Q: The target is a DUF3343 domain-containing protein from a Christensenellaceae bacterium.

Target sequence: MKEELSLVIAFDATSDAFAAEDVFRQNGLSGRLIPLPESISAGCGLAWRAESNLEKELTDALKSIDITSAHIYYLIL

Starting nanobody, numbered sequentially: EVQLVESGGGLVQAGESLRLSCAASGSVSSFDIGGWYRQPPGKQREGVAAILANGQANYAESVKGRFAISKANAKNTVYLQMNSLRPEDTAVYYCKVIIGRAEYWGQGTQVTVSS

The predicted pose of the binder on its target:
Amino acid sequence: MKEELSLVIAFDATSDAFAAEDVFRQNGLSGRLIPLPESISAGCGLAWRAESNLEKELTDALKSIDITSAHIYYLIL
Amino acid sequence: EVQLVESGGGLVQAGESLRLSCAASGSVSSFDIGGWYRQPPGKQREGVAAILANGQANYAESVKGRFAISKANAKNTVYLQMNSLRPEDTAVYYCKVIIGRAEYWGQGTQVTVSS
């Protein structure tokens, strides 16, 4: 069992999760979709997992496509 | 290594249905997320539907109510039932699966919907 501190982004809607994935890929930002961790009680069931040092890059990308309902968590996964 | 093979694409008239299949081969454990994406002509690839290991389905708003994603775990296969097809659904459809830290993509299958 390997666990590491990860940046996790939860989305209010599935469409937002898909749009975020697209813009992250377009900007060359590493990461992948994961099932929403059980410790997060709100969200659409999909989340983005990334390295913990990418918050600014990821949030800038989300802002570029007007996603403002994303919720950021730092979790050991 | 996991390989994904999509099938079921083709040319149909608006209002008709198609069912896409994505068969995973190789050393496949259960997947965490199975999904379908599409790339319309001249546009960027976009997410269509995803299914979680527990069976929960998630859809893009543009297909909700018309498309249904499902899986057959014993066959390592993900399906996309596409009903009430519209010309704007015309795209190359790609399957993706996520297993742990790995992400696998199929080569795509063309779906063309004429009016």

All structures and binding effects here are computed from modelled interfaces, not measured.

What does Tyr59Phe + Arg101Ser + Glu103Tyr do in the first round?

A: Predicted affinity falls. In the parent, Arg101 and Glu103 form salt bridges with target Glu4 and Arg25. Removing both charges may be the cost, but the variant cannot be placed reliably, so its contacts are unknown.

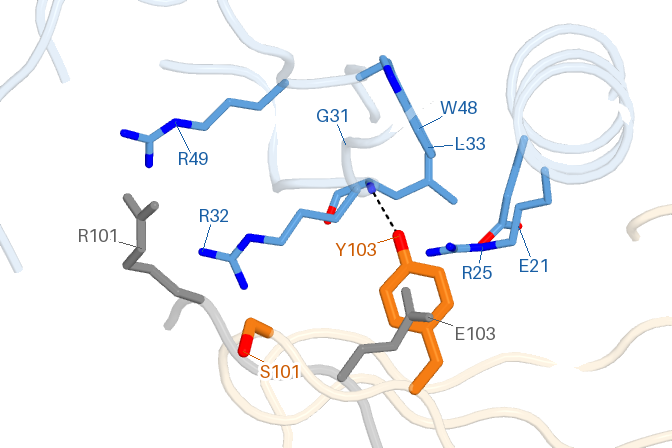
Glu103Tyr and Arg101Ser near target Glu21, Arg25 and Arg32, with old side chains gray, new ones orange and target residues blue. In every panel, a dashed line is a polar contact in that particular model; a bond that most other predictions lack is treated as absent in the text.

Q: What about Leu52Ile + Asn58Leu + Arg101Tyr?

A: Predicted affinity rises sharply, and this becomes the parent. In CDR2, Ile52 adds target Leu46 to its contact with Pro35, while Leu58 adds target Gly45 to Thr14 and Leu46. In CDR3, Tyr101 gives up the salt bridge but rests against target Met1 and Arg32, ending a close approach of positive charges. Better nonpolar packing and less repulsion could both contribute.

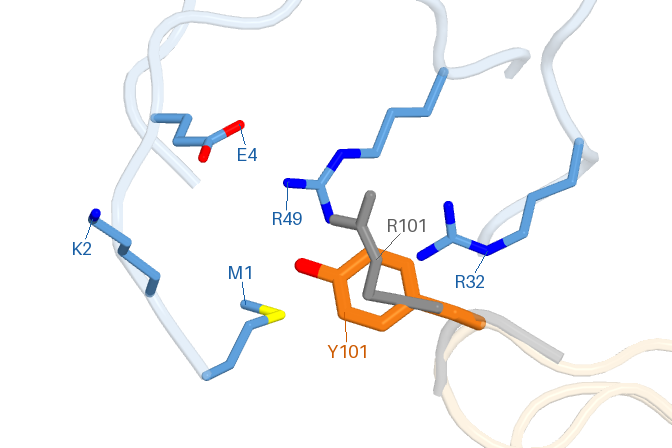
Arg101Tyr beside target Met1, Glu4, Arg32 and Arg49.

Q: Next is Tyr59Phe + Tyr101Trp + Glu103Lys.

A: It ranks much worse. Glu103's salt bridge with target Arg25 gives way to a lysine facing that same positive charge, a plausible penalty despite a new hydrogen bond to the target's Gly31 backbone. Trp101 trades target Met1 for Arg49, and position 59 still only grazes target Thr14.

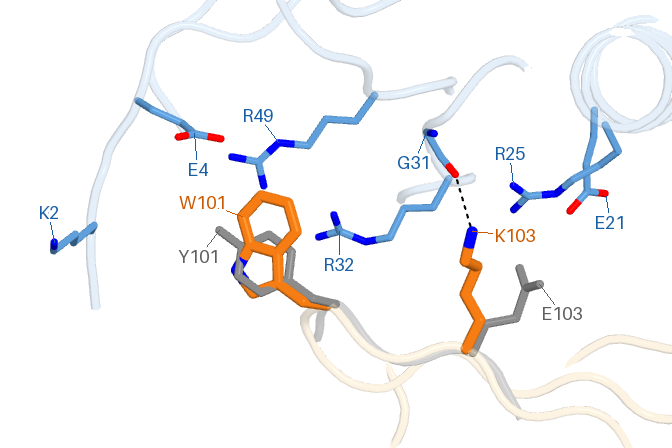
Tyr101Trp and Glu103Lys near target Arg25, Gly31, Arg32 and Arg49.

Q: And Tyr59Trp + Tyr101Phe?

A: This is a far poorer predicted binder. Phe101 merely brushes target Arg32 and Arg49, where tyrosine lay against Met1 and Arg32. Trp59 gains nothing for its bulk, and framework Glu61 loses a backbone hydrogen bond to target Ser15. Either mutation could be responsible.

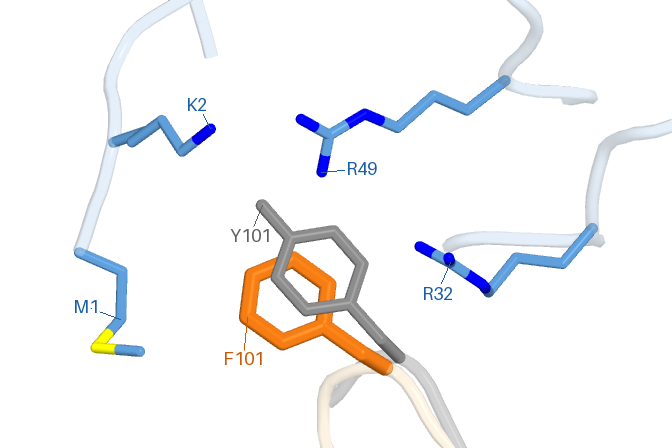
Tyr101Phe near target Met1, Arg32 and Arg49.

Q: How does Lys96Ser + Gly100Arg + Tyr101Leu fare?

A: It is expected to reduce affinity. Serine cannot replace Lys96's salt bridge to target Glu21. Arg100 makes only glancing contacts, while Leu101 takes over Gly100's backbone hydrogen bond to target Arg32. The lost charge pair is one likely cost, and the binder's Glu61 again loses its bond.

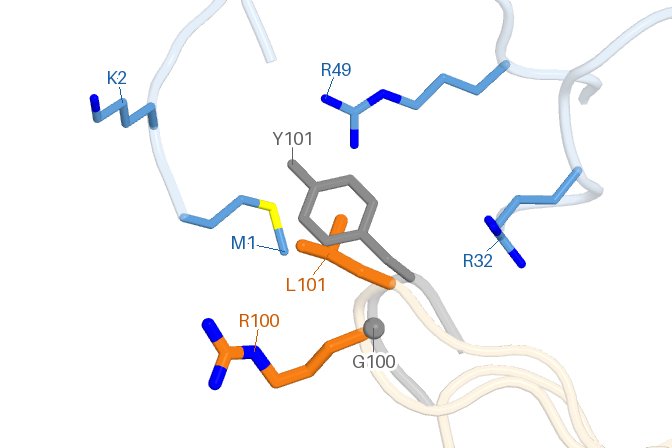
Tyr101Leu and Gly100Arg beside target Met1 and Arg32.

Q: What happens with Ile52Phe + Gln56Asn + Ile98Leu?

A: Predicted affinity decreases steeply. The parent's Ile52 sits against target Pro35 and Leu46, and Ile98 against target Leu33. A ring at 52 might crowd that surface, but with no trustworthy pose this remains a guess.

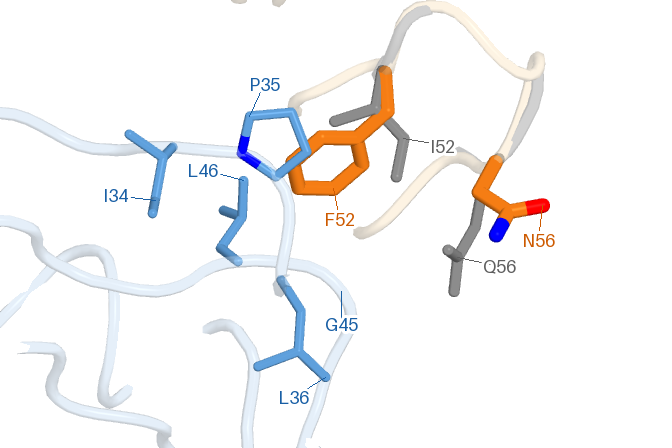
Ile52Phe and Gln56Asn, overlaid on the parent's pose, near target Pro35, Gly45 and Leu46.

Q: And Ala53Ser + Tyr59Asn?

A: Predicted affinity increases, so both mutations carry forward. Ser53 now skims target Pro35, and Asn59 skims target Thr14 as tyrosine did. Elsewhere, the binder's Ala50 meets target Leu46, and its Lys96 is no longer close to target Arg25. Any benefit may therefore be indirect.

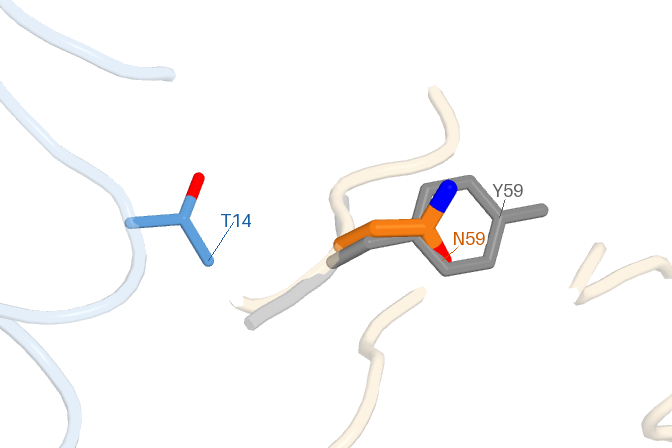
Tyr59Asn beside target Thr14.

Q: What comes of Ser53Phe + Gln56Asn?

A: Predicted affinity is essentially unchanged, and the parent stays. Phe53 lies more fully against target Pro35, while Asn56 loses a faint contact with target Gly45. These effects may cancel, or both positions may matter little.

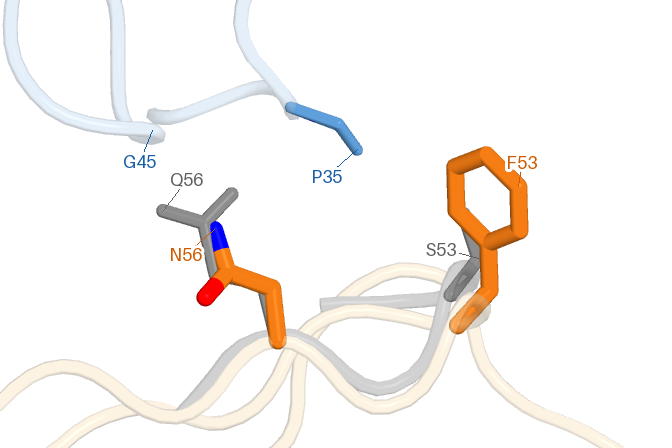
Ser53Phe and Gln56Asn near target Pro35 and Gly45.

Q: How about Asp32Leu + Leu58Phe?

A: The pair is expected to reduce affinity greatly. Leu32 in CDR1 touches target Pro35 just as aspartate did, and Phe58 adds target Cys44 to leucine's partners. However, the binder's Ala50 leaves target Leu46 and its Glu61 loses the backbone bond to target Ser15. The larger ring may unsettle the surrounding fit, though the lost aspartate could also matter.

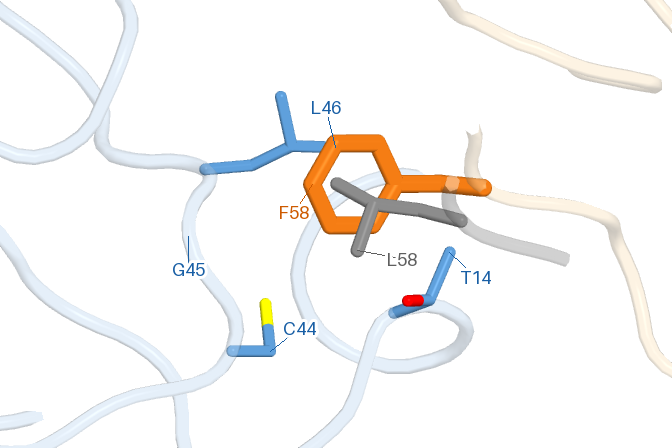
Leu58Phe with target Thr14, Cys44, Gly45 and Leu46.

Q: What does Ala50Trp + Gly100Ala + Glu103Arg do?

A: It ranks far worse, and its position on the target is uncertain. Ala50 already touches target Leu46, so tryptophan may not fit. Arg103 would also replace attraction to target Arg25 with repulsion.

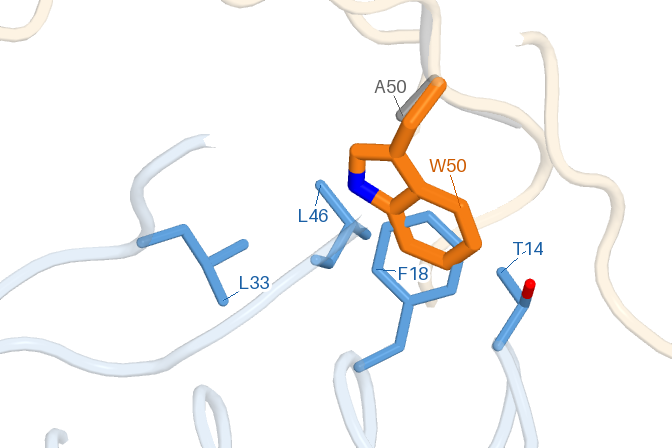
Ala50Trp, overlaid on the parent's pose, near target Thr14, Phe18, Leu33 and Leu46.

Q: And Gly34Met + Ala57Glu?

A: This is a better predicted binder and becomes the parent. Neither position holds a steady target contact before or after. The binder's Ile52 gains target Gly45, while its Ala50 loses target Leu46 and its Leu58 loses target Thr14. These shifts do not explain the gain.

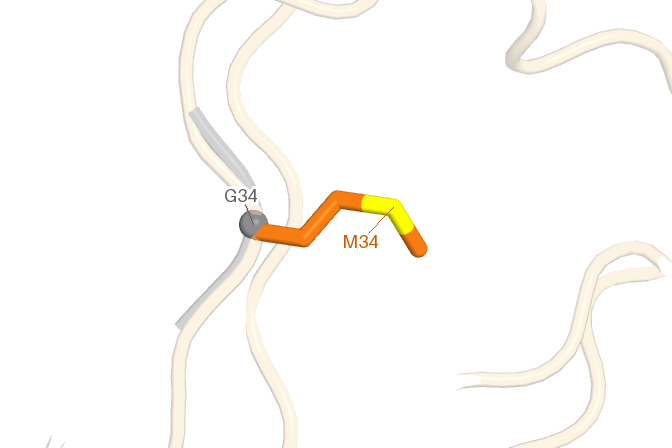
Gly34Met, with no target residue near enough to show.

Q: Next comes Ile33Trp + Ile98Ser + Tyr101Arg.

A: Predicted affinity rises, and this is the new parent. Trp33 keeps target Leu33, Ile34 and Leu46, exchanges Pro35 for Phe18, and hydrogen-bonds to the Leu33 backbone. Tryptophan suits such a site by pairing a broad nonpolar face with an NH donor. Arg101 restores the salt bridge to target Glu4, though it lies near target Arg32 again. Ser98, like the isoleucine, hardly contacts target Leu33.

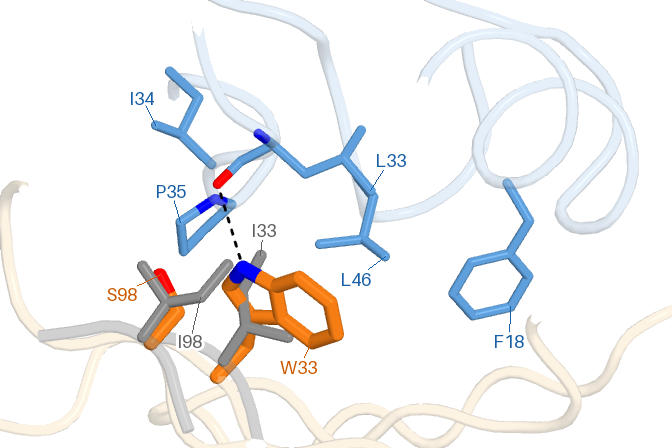
Ile33Trp and Ile98Ser by target Phe18, Leu33, Ile34 and Leu46.

Q: What about Leu58Ser + Arg101Lys?

A: The variant ranks worse. Where Leu58 now covers target Thr14, Gly45 and Leu46, serine reaches only Thr14. Lys101 rests on target Arg32 without bridging to Glu4, so keeping the charge does not preserve the interaction.

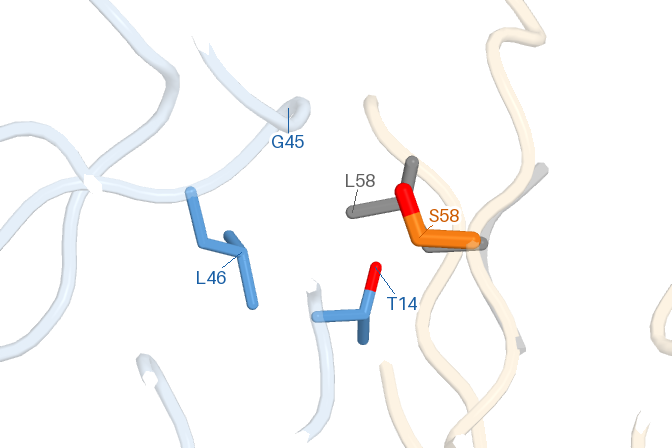
Leu58Ser near target Thr14, Gly45 and Leu46.

Q: And Gln56Ser + Leu58Val?

A: Predicted affinity decreases. Valine is nonpolar but shorter than leucine, and it too lets go of target Gly45 and Leu46. Ser56 loses only a marginal contact with Gly45, so reach at 58 seems the likelier cause.

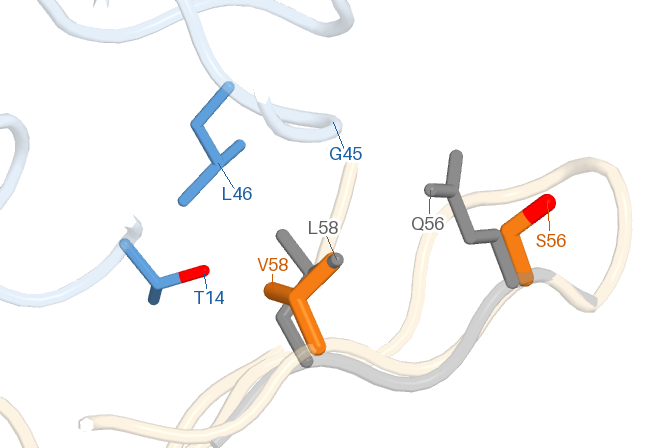
Leu58Val and Gln56Ser near target Thr14, Gly45 and Leu46.

Q: How does Trp33Ile + Leu58Val do?

A: Predicted affinity falls a long way. Ile33 regains target Pro35 but loses Phe18 and the backbone hydrogen bond. Val58 misses target Gly45, and the binder's Arg101 parts from target Glu4. The drop exceeds that of the previous round, which also had Val58, suggesting that Trp33 matters.

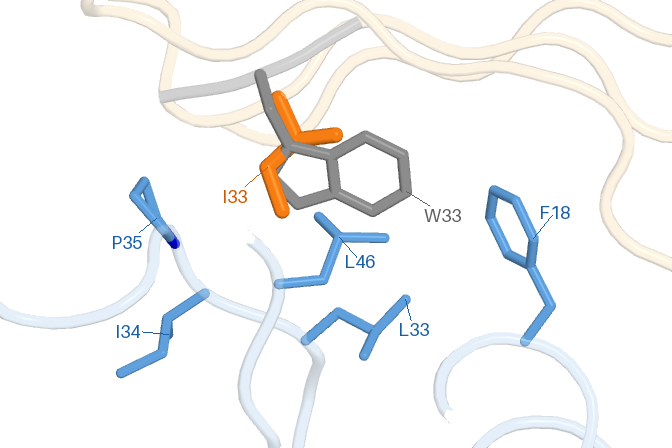
Trp33Ile among target Phe18, Leu33, Ile34, Pro35 and Leu46.

Q: What of Trp33Phe + Arg101Lys?

A: It is a poorer predicted binder. Phe33 holds target Leu33 and Leu46 but misses Phe18 and Ile34, and its ring cannot donate the hydrogen bond. Lys101 again fails to pair with target Glu4. Both losses may count.

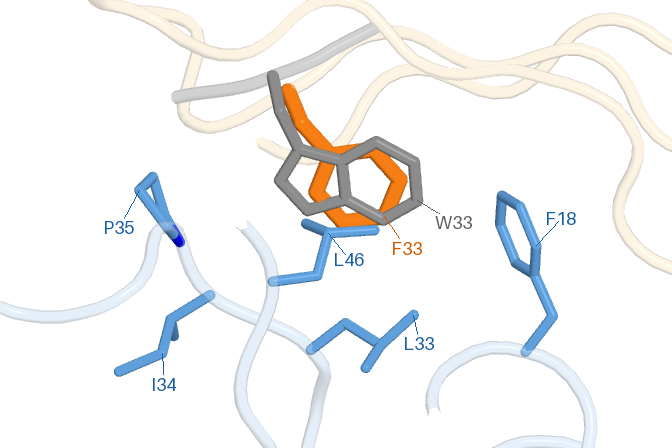
Trp33Phe near target Phe18, Leu33, Ile34 and Leu46.

Q: And Trp33Phe + Lys96Asn + Gly100Trp?

A: This ranks much worse. Phe33 has the same shortcomings, Asn96 gives up the salt bridge to target Glu21, and the binder's Glu61 loses its hydrogen bonds to target Ser15. Trp100 keeps the backbone bond to target Arg32 and adds packing with Met1 and Lys2, apparently too little to compensate.

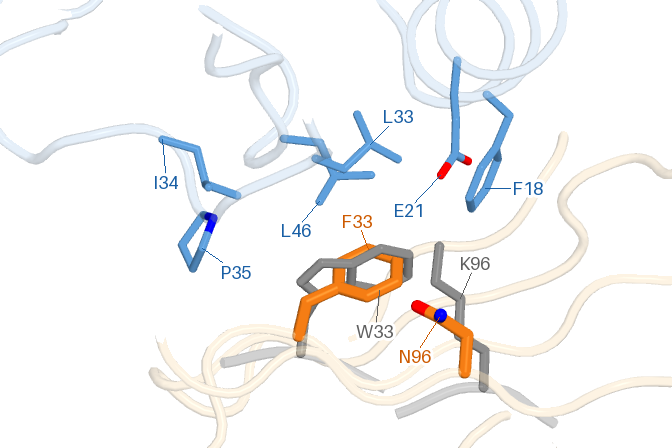
Trp33Phe and Lys96Asn near target Phe18, Glu21, Leu33 and Leu46.

Q: Which design is best overall?

A: The parent formed by Ile33Trp + Ile98Ser + Tyr101Arg, a far better predicted binder than the start, with a confidently modelled interface. It also carries Gly34Met, Leu52Ile, Ala53Ser, Ala57Glu, Asn58Leu and Tyr59Asn.

Its sequence: EVQLVESGGGLVQAGESLRLSCAASGSVSSFDWMGWYRQPPGKQREGVAAIISNGQELNAESVKGRFAISKANAKNTVYLQMNSLRPEDTAVYYCKVSIGRAEYWGQGTQVTVSS

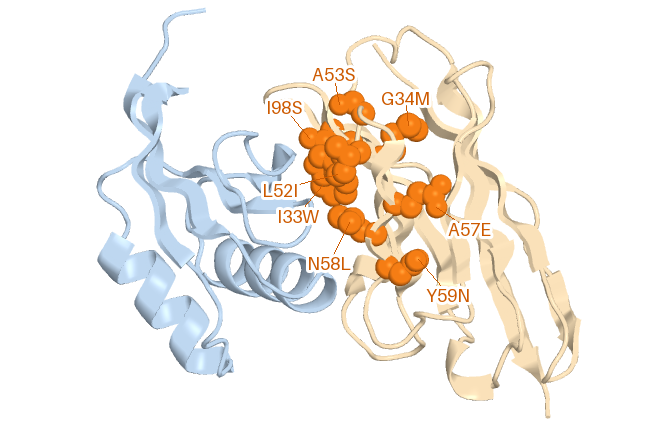
The whole complex, with the target pale blue, the binder pale orange and side chains that differ from the start as orange spheres.

Q: What does this target want from a binder?

A: The predictions favor well-fitted nonpolar side chains over the target's Phe18, Leu33, Ile34, Pro35 and Leu46. That means tryptophan at binder position 33, which also bonds to the target backbone, isoleucine at 52, and leucine at 58, long enough to reach target Gly45 and Leu46.

Around that patch, they favor complementary polar groups: binder Lys96 and Tyr37 toward target Glu21, binder Glu103 toward target Arg25, and binder Glu61 toward target Ser15. Gly100 supplies a backbone bond to target Arg32. Position 101 can take arginine, pairing with target Glu4, or tyrosine, lying on target Arg32.

They argue against positive charge at 103, losing Lys96, lysine at 101, smaller residues at 33 or 58, and large rings at 50, 52 or 58. Every mutation came with others, so these preferences are inferred from combinations.